# Mutating a minibinder against a Nocardia polyketide cyclase/dehydrase

Target, the Nocardia polyketide cyclase/dehydrase or possibly one domain of it: MKTYDLTAETTIDRPAAHVWEIVADYANDSAWRTGVVAMSAEPPGLAVPGTRTAEELRFAGRTWRNLGEVGTVEPGVRLTWRTVSGADAAGARTVCATAPGRCLVRLELRLTPHGLERAVGPLLAYMLRRNLIRDLAALRALAEPGHV

Starting binder, 94 residues: DVLETIEEPKEAFEEFLEAYEEVSKEYGIEHDEGFDELEKLLEEFLKNGDKMTPEEREELLEEMERRAEEIVDYFFDIFKKLQKKLKKKRKKKK

The predicted pose of the binder on its target:
């Protein structure tokens, strides 16, 4: 079974707590994650362990319908998640304060293609990593005031 | 800041060729489409990438990504047709 472990990071000139309020509330995902057409979470608001998510994602010329679940949550710092239906994926969102008014954000994604998907797994992983980079740029733009 | 290494797309493409061959053999898939355009873009990137401006490099990487997306989309169409064909064969075998 082949897995692809993808990571991207950026710095954001905002307090970690502010950025956490954005990345840990899945209702915000369509505002910063590339291709997310719809996202819902139950319970709504800041994610807690067991938060269930339903996402509609345009990626690689197709629509993916992924159901997910939040695993662990370290409030203000890190959450983990995994899919329970759809693509086989798991990951984490981390916000680490680096200075007053500044933080580092890290996105982690593990993809496990199955069956015939394995033929194009490396291309899927490559495109997903580029999406992670775009996602962080959009998150930074969303989080920083005065950004055009 | 997005600073791509010259080696990352090369590794992805090489892994793709290996995965494609392995899985195609496993499922008995014949293909009649090459990857010439993506391969050409990769060769250009490897030869000239370090001589390009950051903007030029990003444009080439985006074009390579578009070609990769076309390959993936094409393969999912093939996979869908193949899965449908295999389901019909299993039902007929009883």
């Amino acid at each position: 079974m082949k897995t692809y472990d993808l990571t991207a990071e950026t710095t954001i000139d905002r307090p970690a707590a502010h950025v956490w309020e954005i990345v840990a509330d899945y209702a915000n995902d369509s505002a910063w994650r590339t291709g997310v057409v719809a996202m819902s979470a139950e319970p709504p608001g800041l994610a807690v362990p067991g938060t269930r998510t339903a996402e509609e994602l345009r990626f690689a010329g197709r629509t993916w319908r992924n159901l997910g679940e939040v695993g662990t949550v370290e409030p203000g710092v890190r959450l983990t998640w995994r899919t329970v239906s759809g693509a086989d994926a798991a990951g984490a969102r981390t916000v680490c304060a680096t200075a007053p008014g500044r933080c580092l954000v890290r996105l982690e994604l593990r993809l496990t293609p199955h069956g015939l998907e394995r033929a194009v797994g490396p291309l899927l992983a490559y495109m997903l990593r580029r999406n992670l980079i775009r996602d962080l740029a959009a998150l930074r733009a969303l989080a920083e005031p005065g950004h055009v | 800041d997005v600073l791509e290494t010259i080696e990352e797309p090369k590794e992805a493409f090489e892994e793709f060729l290996e995965a494609y061959e392995e899985v195609s053999k496993e499922y008995g898939i014949e293909h009649d489409e090459g990857f010439d355009e993506l391969e050409k873009l990769l060769e250009e990137f490897l030869k000239n990438g370090d001589k390009m401006t950051p903007e030029e490099r990003e444009e080439l990487l985006e074009e390579m990504e578009r070609r990769a997306e076309e390959i993936v989309d094409y393969f999912f169409d093939i996979f869908k047709k193949l899965q449908k064909k295999l389901k019909k064969k299993r039902k007929k075998k009883k």

Binder helices 1 and 3 lie against a helical stretch of the target, where nonpolar A119, V120, P122, L123 and M127 and aromatic Y126 lead to positively charged R129, R130 and R134. Helix 3 also reaches the target's A60–G61 loop and strand residues R62 and W64.

Every structure and binding outcome here is a prediction, and nothing was measured. All mutations are in the binder, and each trial starts from, and is compared with, the best design so far.

## Trial 1: E15K, D73N, Q83Y

What follows from reversing one charge, removing another and adding a ring?

Result: The design is predicted to bind better, and all three mutations carry forward. D73 only grazed the target loop, whereas N73 hydrogen-bonds to target R62 and the A60 backbone, plausibly because an amide both donates and accepts. K15 still touches target P122, and Y83 leaves target L116. No mutation can be credited alone.

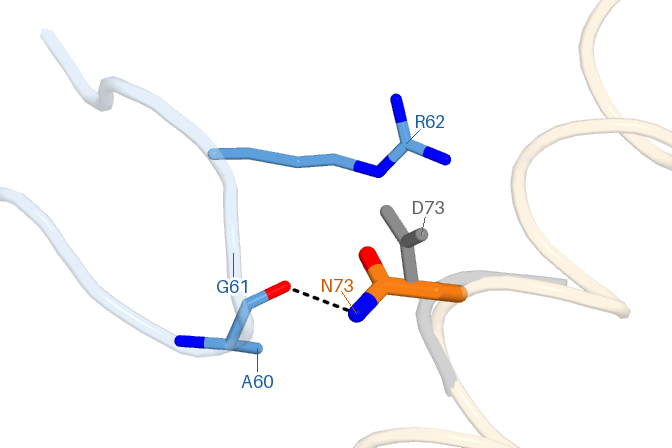
D73N beside target A60, G61 and R62, with the old side chain gray, the new one orange and target residues blue. Dashes in these pictures mark polar contacts in a single prediction; the text follows the consensus of the predictions, so the two can differ.

## Trial 2: K15A, V23L, F76L

How do aliphatic replacements fare across both helices?

Result: Predicted binding is much weaker. L76 keeps target R62 and W64 but loses L124, suggesting that the broader ring fits better. L23 retains target A119 while losing L116 and R118, and A15 still meets target P122.

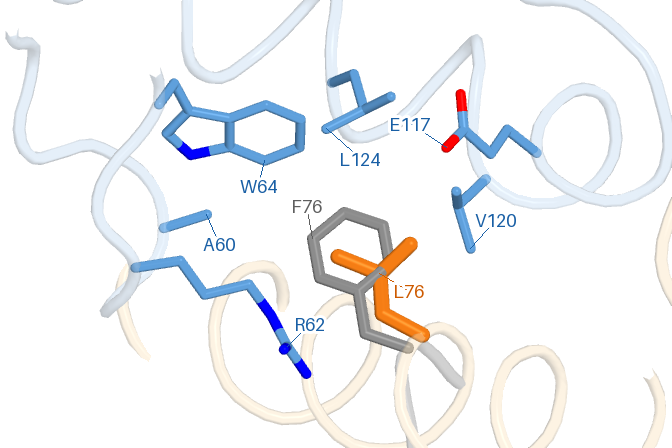
F76L among target R62, W64, V120 and L124.

## Trial 3: E7D, K15R, F16L

Does helix 1 tolerate three conservative substitutions?

Result: This is a large predicted loss. D7 gives up a backbone hydrogen bond to target R129. L16 keeps target V120 and L123 but misses P122, which R15 still touches. Phenylalanine may cover this nonpolar patch more fully.

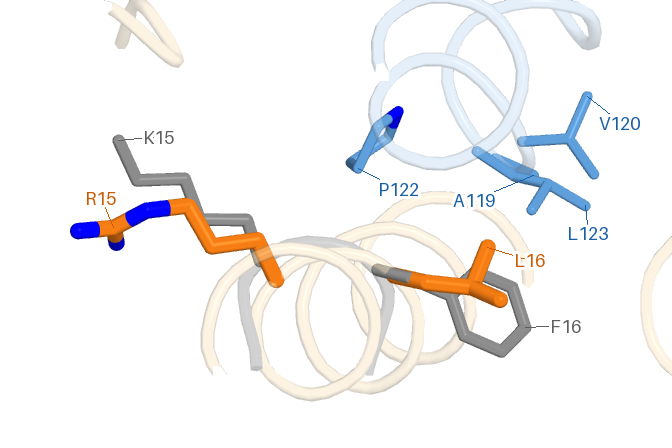
F16L and K15R near target V120, P122 and L123.

## Trial 4: E4D, V23L, E65D, F79A

What happens when two acids shorten, a valine grows and a ring goes?

Result: The set is computed to be strongly unfavorable. D4 loses a salt bridge to target K2 and backbone hydrogen bonds to T3 and D5. L23 leaves target L116, and A79 keeps only that residue. D65 preserves salt bridges to target R130 and R134 and adds a hydrogen bond to Y126, so the cost probably lies elsewhere.

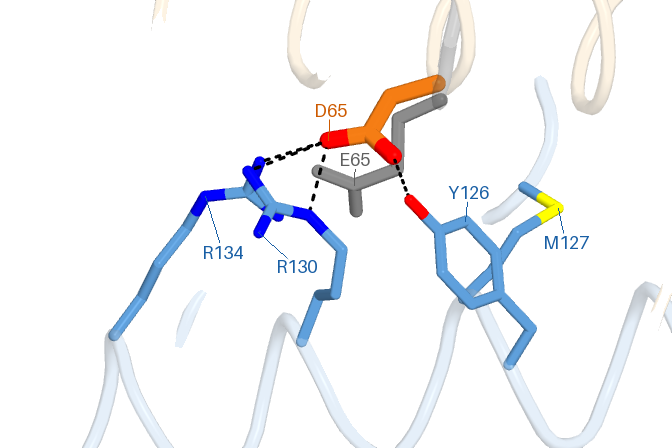
E65D with target Y126, R130 and R134.

## Trial 5: T5H, F16Y, E65F

What do aromatic replacements at 5, 16 and 65 do?

Result: They are predicted to impair binding. F65 rests against target M127, R130 and N131 but cannot form salt bridges, the likeliest cost. Y16 keeps the old contacts and adds target A119, while H5 finds no lasting partner.

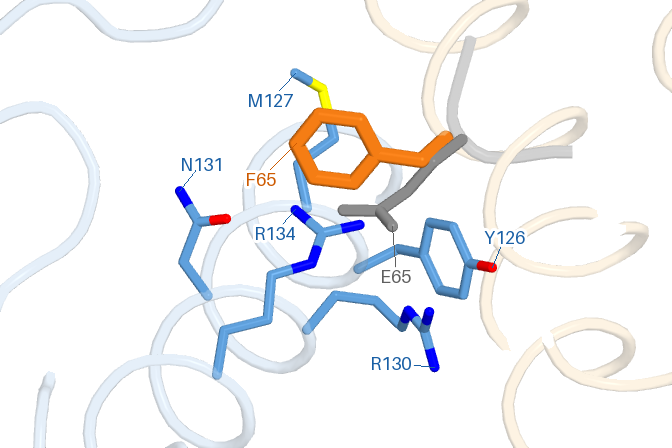
E65F beside target M127, R130, N131 and R134.

## Trial 6: I6L, Y27R, V72A, F76Y

How does the design respond to changes at four hydrophobic positions?

Result: It is predicted to bind far worse, and no reliable bound structure emerges. Previously, V72 covered target V120, L123 and L124, F76 met W64, and Y27 touched L116. Shrinking one side chain and making others more polar may disrupt this packing, but the new contacts are unknown.

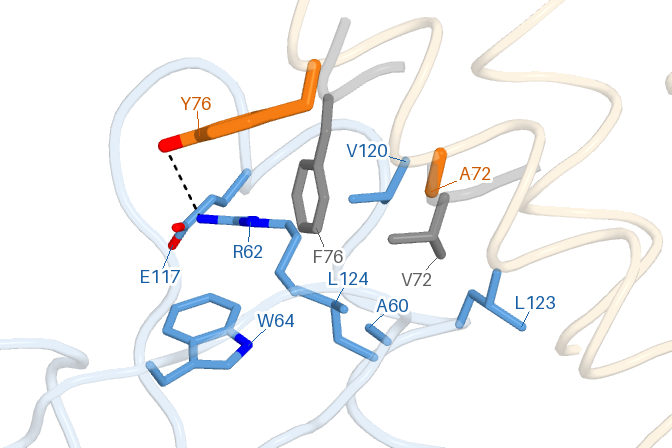
F76Y and V72A with target W64, V120, L123 and L124.

## Trial 7: Y20F, I29L, E62K, E65R

What if two helix 3 acids become basic, alongside two milder changes?

Result: Predicted binding is far weaker. R65 hydrogen-bonds to target N131, but trades the salt bridges for a positive charge near R134, which probably repels it. K62 has no stable contact, and F20 and L29 remain peripheral.

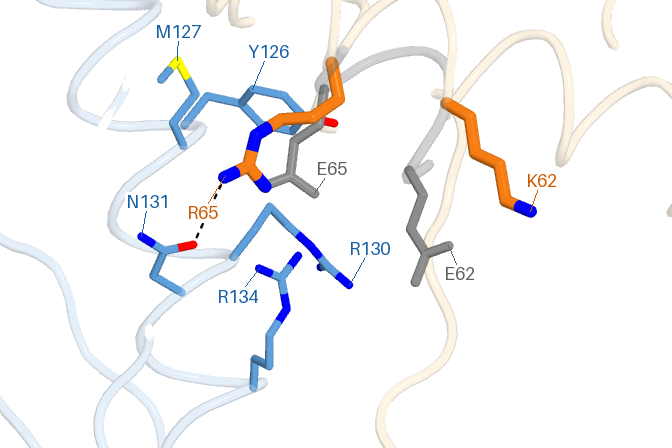
E65R and E62K near target R130, N131 and R134.

## Trial 8: D1L, Y20W, L61Y

What comes of a nonpolar first residue and added bulk on both helices?

Result: The outcome is a predicted loss. W20 settles against target A119, while Y61 exchanges packing with target R130 for a backbone hydrogen bond to Y126. L1 stays marginal. These contacts offer no clear explanation.

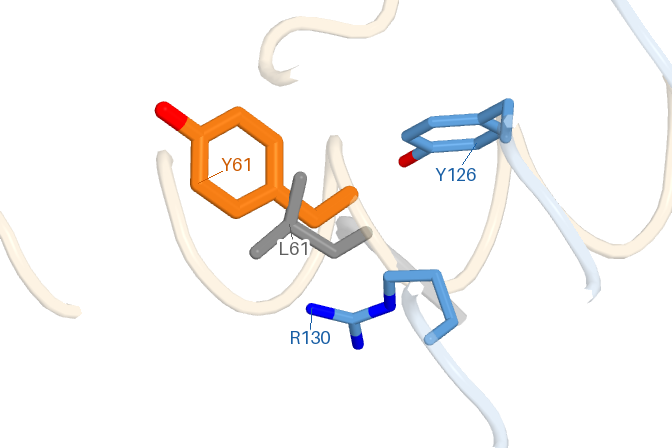
L61Y beside target Y126 and R130.

## Trial 9: E4D, V23L, F79V

How do E4D and V23L fare with valine at 79?

Result: The combination is predicted to impair binding severely. D4 again detaches from the target's N-terminus, and L23 and V79 each touch less of the target helix. The mutations shared with trial 4 are suspects, though neither is isolated.

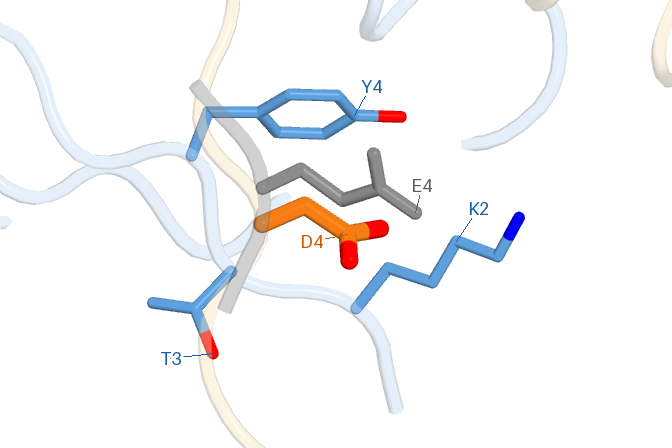
E4D with target K2, T3 and Y4.

## Trial 10: L3F, E26D, E58K

What follows from a ring at 3, a shorter acid at 26 and lysine at 58?

Result: A large loss is predicted. D26 and K58 forfeit salt bridges to target R118 and R130 respectively, probably through shorter reach and reversed charge. F3 loses its hold on target T3.

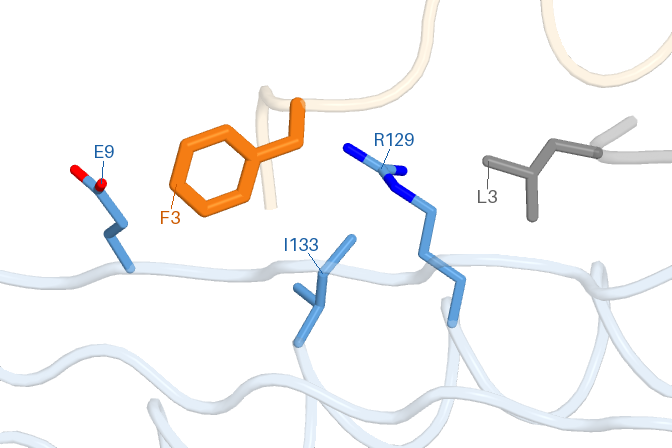
L3F, with the old binder overlaid on the new pose, near target E9, R129 and I133.

## Trial 11: L3E, I6V, V23L

How does helix 1 take a new acid and two resized aliphatic residues?

Result: The design is predicted to bind much worse. V6 loses target Y4, P122 and Y126, E3 leaves target T3, and L23 keeps only target A119. Reduced nonpolar packing along helix 1 may be responsible.

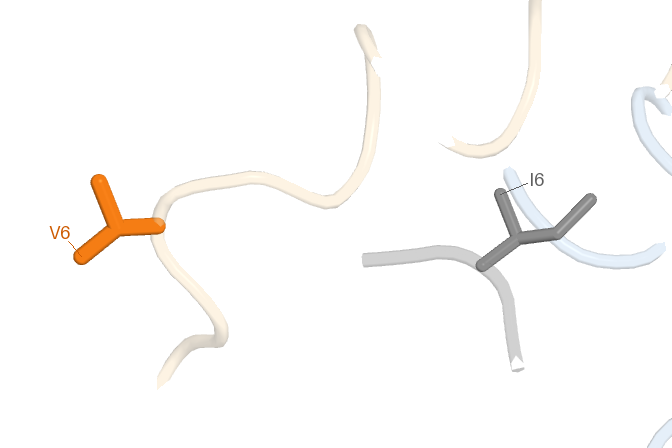
I6V, with the old binder overlaid on the new pose and no target residue near enough to draw.

## Trial 12: E8L, V23L, I29E, E69N

What happens when two acids go, another appears and position 23 grows?

Result: These mutations are computed to be very unfavorable. N69 hydrogen-bonds to the target backbone at A60 instead of G61 and loses M127. L23 and E29 lack steady partners, and L8 only brushes target Y126. The whole binder shifts, obscuring individual effects.

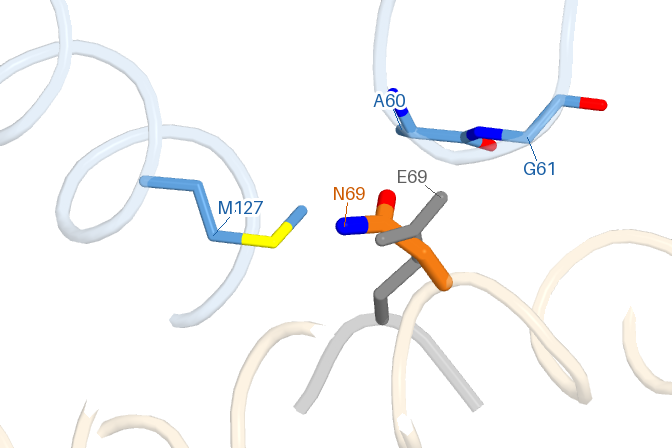
E69N beside target A60, G61 and M127.

## Trial 13: P9L, E65D, E69S, F79V

What does replacing a helix 1 proline do, together with three smaller helix 3 residues?

Result: This is a predicted gain, and all four mutations carry forward. L9 touches target Y126 as proline did, and leucine generally suits a helix better. Binder T5 and E8 now join it there. D65 hydrogen-bonds to target Y126 while keeping its salt bridges to R130 and R134. S69 and V79 touch less, and binder V2 and L3 leave the target's N-terminus. Closer gathering around target Y126 may explain the gain. E65D and F79V both appeared in earlier predicted losses, so accompanying mutations matter.

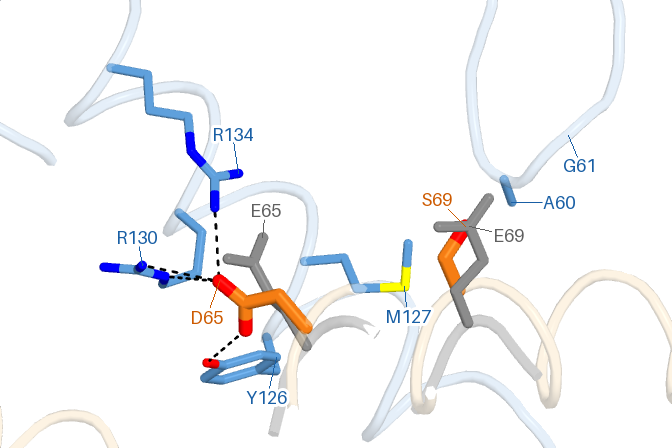
E65D and E69S with target A60, G61, Y126, R130 and R134.

## Trial 14: A12L, F13M, A68S, I71V

How does reshaping two pairs of nonpolar residues turn out?

Result: Predicted binding is weaker. Unlike A12, which sat against target P122 and L123, L12 meets Y4, A125 and Y126. Binder T5 and E8 leave target Y126, and binder K15 nears the like-charged target K2, suggesting that extra bulk displaces helix 1. M13, S68 and V71 all touch target L123.

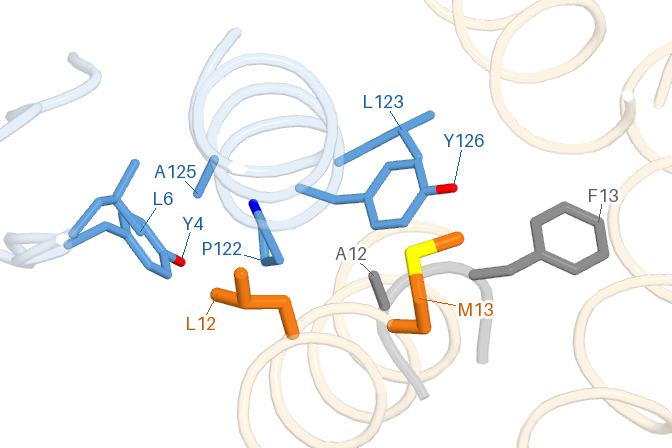
A12L and F13M near target P122, L123, A125 and Y126.

## Trial 15: L61Y, I71M, F76Q

What if helix 3 gains tyrosine, methionine and glutamine?

Result: It is predicted to bind far worse. Q76 retains only target R62, losing W64, E117, V120 and L124, a mostly nonpolar surface that probably suits an amide poorly. Y61 hydrogen-bonds to target Y126 and M71 keeps L123, but binder D65 loses its salt bridge to target R134.

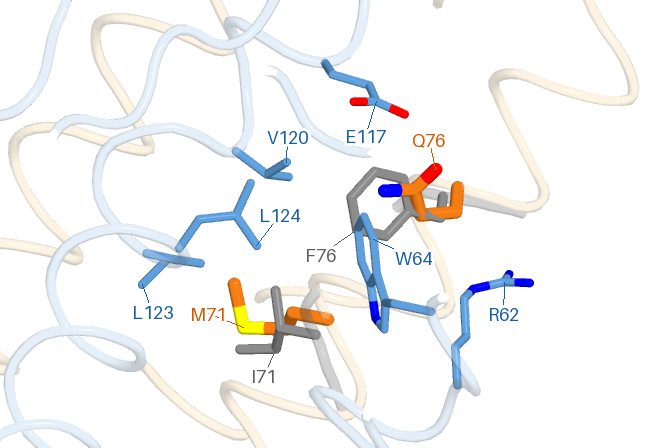
F76Q and I71M among target R62, W64, V120, L123 and L124.

## Trial 16: V23L, E26K, R66D

What do two charge reversals and leucine at 23 do?

Result: Predicted binding is essentially unchanged, so the trial 13 design stays. Positions 26 and 66 have no lasting target contact before or after. L23 rests on target A119, which V23 only skimmed in this design. V23L therefore need not be costly, despite its earlier appearances.

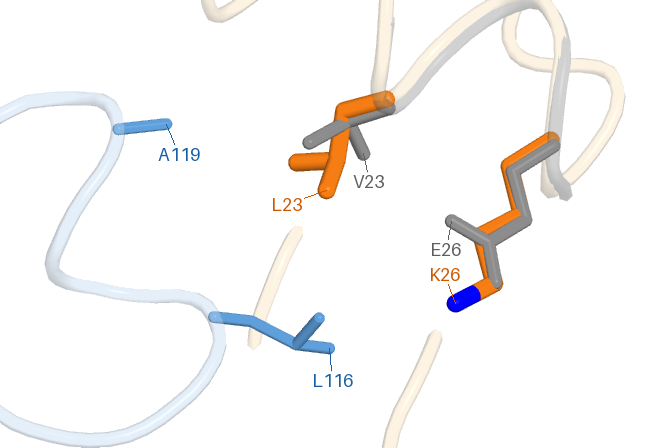
V23L and E26K near target L116 and A119.

## Trial 17: A68V, I71V, V72I

What comes of redistributing aliphatic bulk along helix 3?

Result: The set is computed to be about neutral and is not kept. V68 engages target L123, Y126 and M127, I72 adds L124, and V71 keeps L123. Meanwhile, binder E8 loses target Y126 and binder A12 loses target L123, possibly offsetting the added packing.

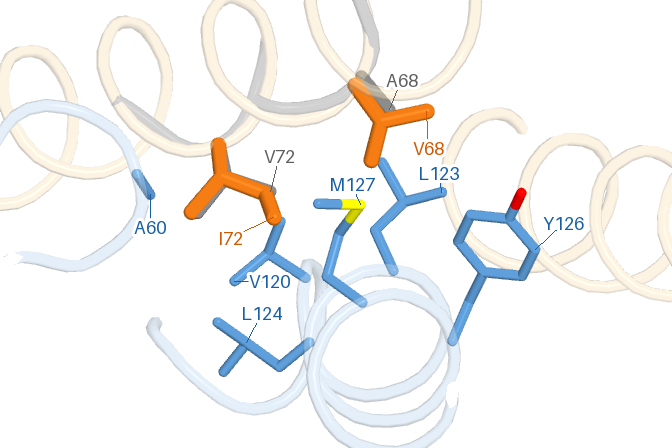
V72I and A68V with target V120, L123, L124, Y126 and M127.

## Trial 18: E8K, N73Q, V79S

How do a reversed charge, a longer amide and a new hydroxyl fare?

Result: Predicted binding stays about the same, and the mutations are not kept. K8 replaces a salt bridge to target R129 with a like-charge approach, and Q73 loses the hydrogen bonds to target R62. S79 gains one to target E117. Either the changes cancel or the lost contacts matter little.

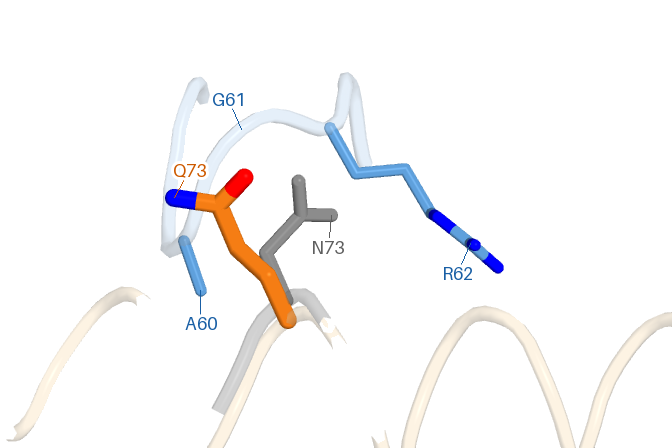
N73Q beside target A60, G61 and R62.

## The final design

The best design overall comes from trial 13 and carries P9L, E15K, E65D, E69S, D73N, F79V and Q83Y. It is predicted to bind far better than the start, with a confidently modelled interface.

Final binder: DVLETIEELKEAFEKFLEAYEEVSKEYGIEHDEGFDELEKLLEEFLKNGDKMTPEEREELLEEMDRRASEIVNYFFDIVKKLYKKLKKKRKKKK

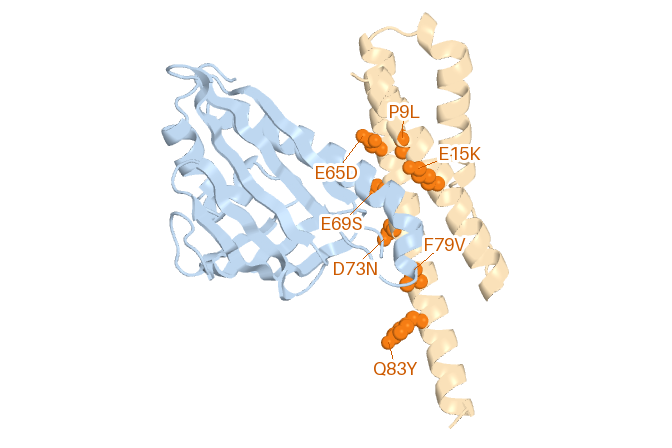
The final complex, with the target pale blue, the binder pale orange and side chains that differ from the start as orange spheres.

## What this target wants

Mutations always came in groups, so each preference is an inference. The predictions favor nonpolar cover over target V120, L123 and L124, supplied by binder F16, a branched residue at 72 and F76. Every design that replaced F76 was a large predicted loss.

They also favor an acid at binder position 65, facing target R130 and R134, with aspartate additionally hydrogen-bonding to Y126. Binder T5, E8 and L9 gather around that tyrosine, while a small residue at 12 appears to let helix 1 sit against target P122 and L123. Binder N73 and D77 give target R62 polar partners, although the N73 hydrogen bonds may be dispensable.

In the final design, binder positions 23, 26, 66 and 79 appear more tolerant. The predictions argue against a basic or aromatic residue at 65, extra bulk at 12, tyrosine at 61, and smaller or more polar side chains at 76.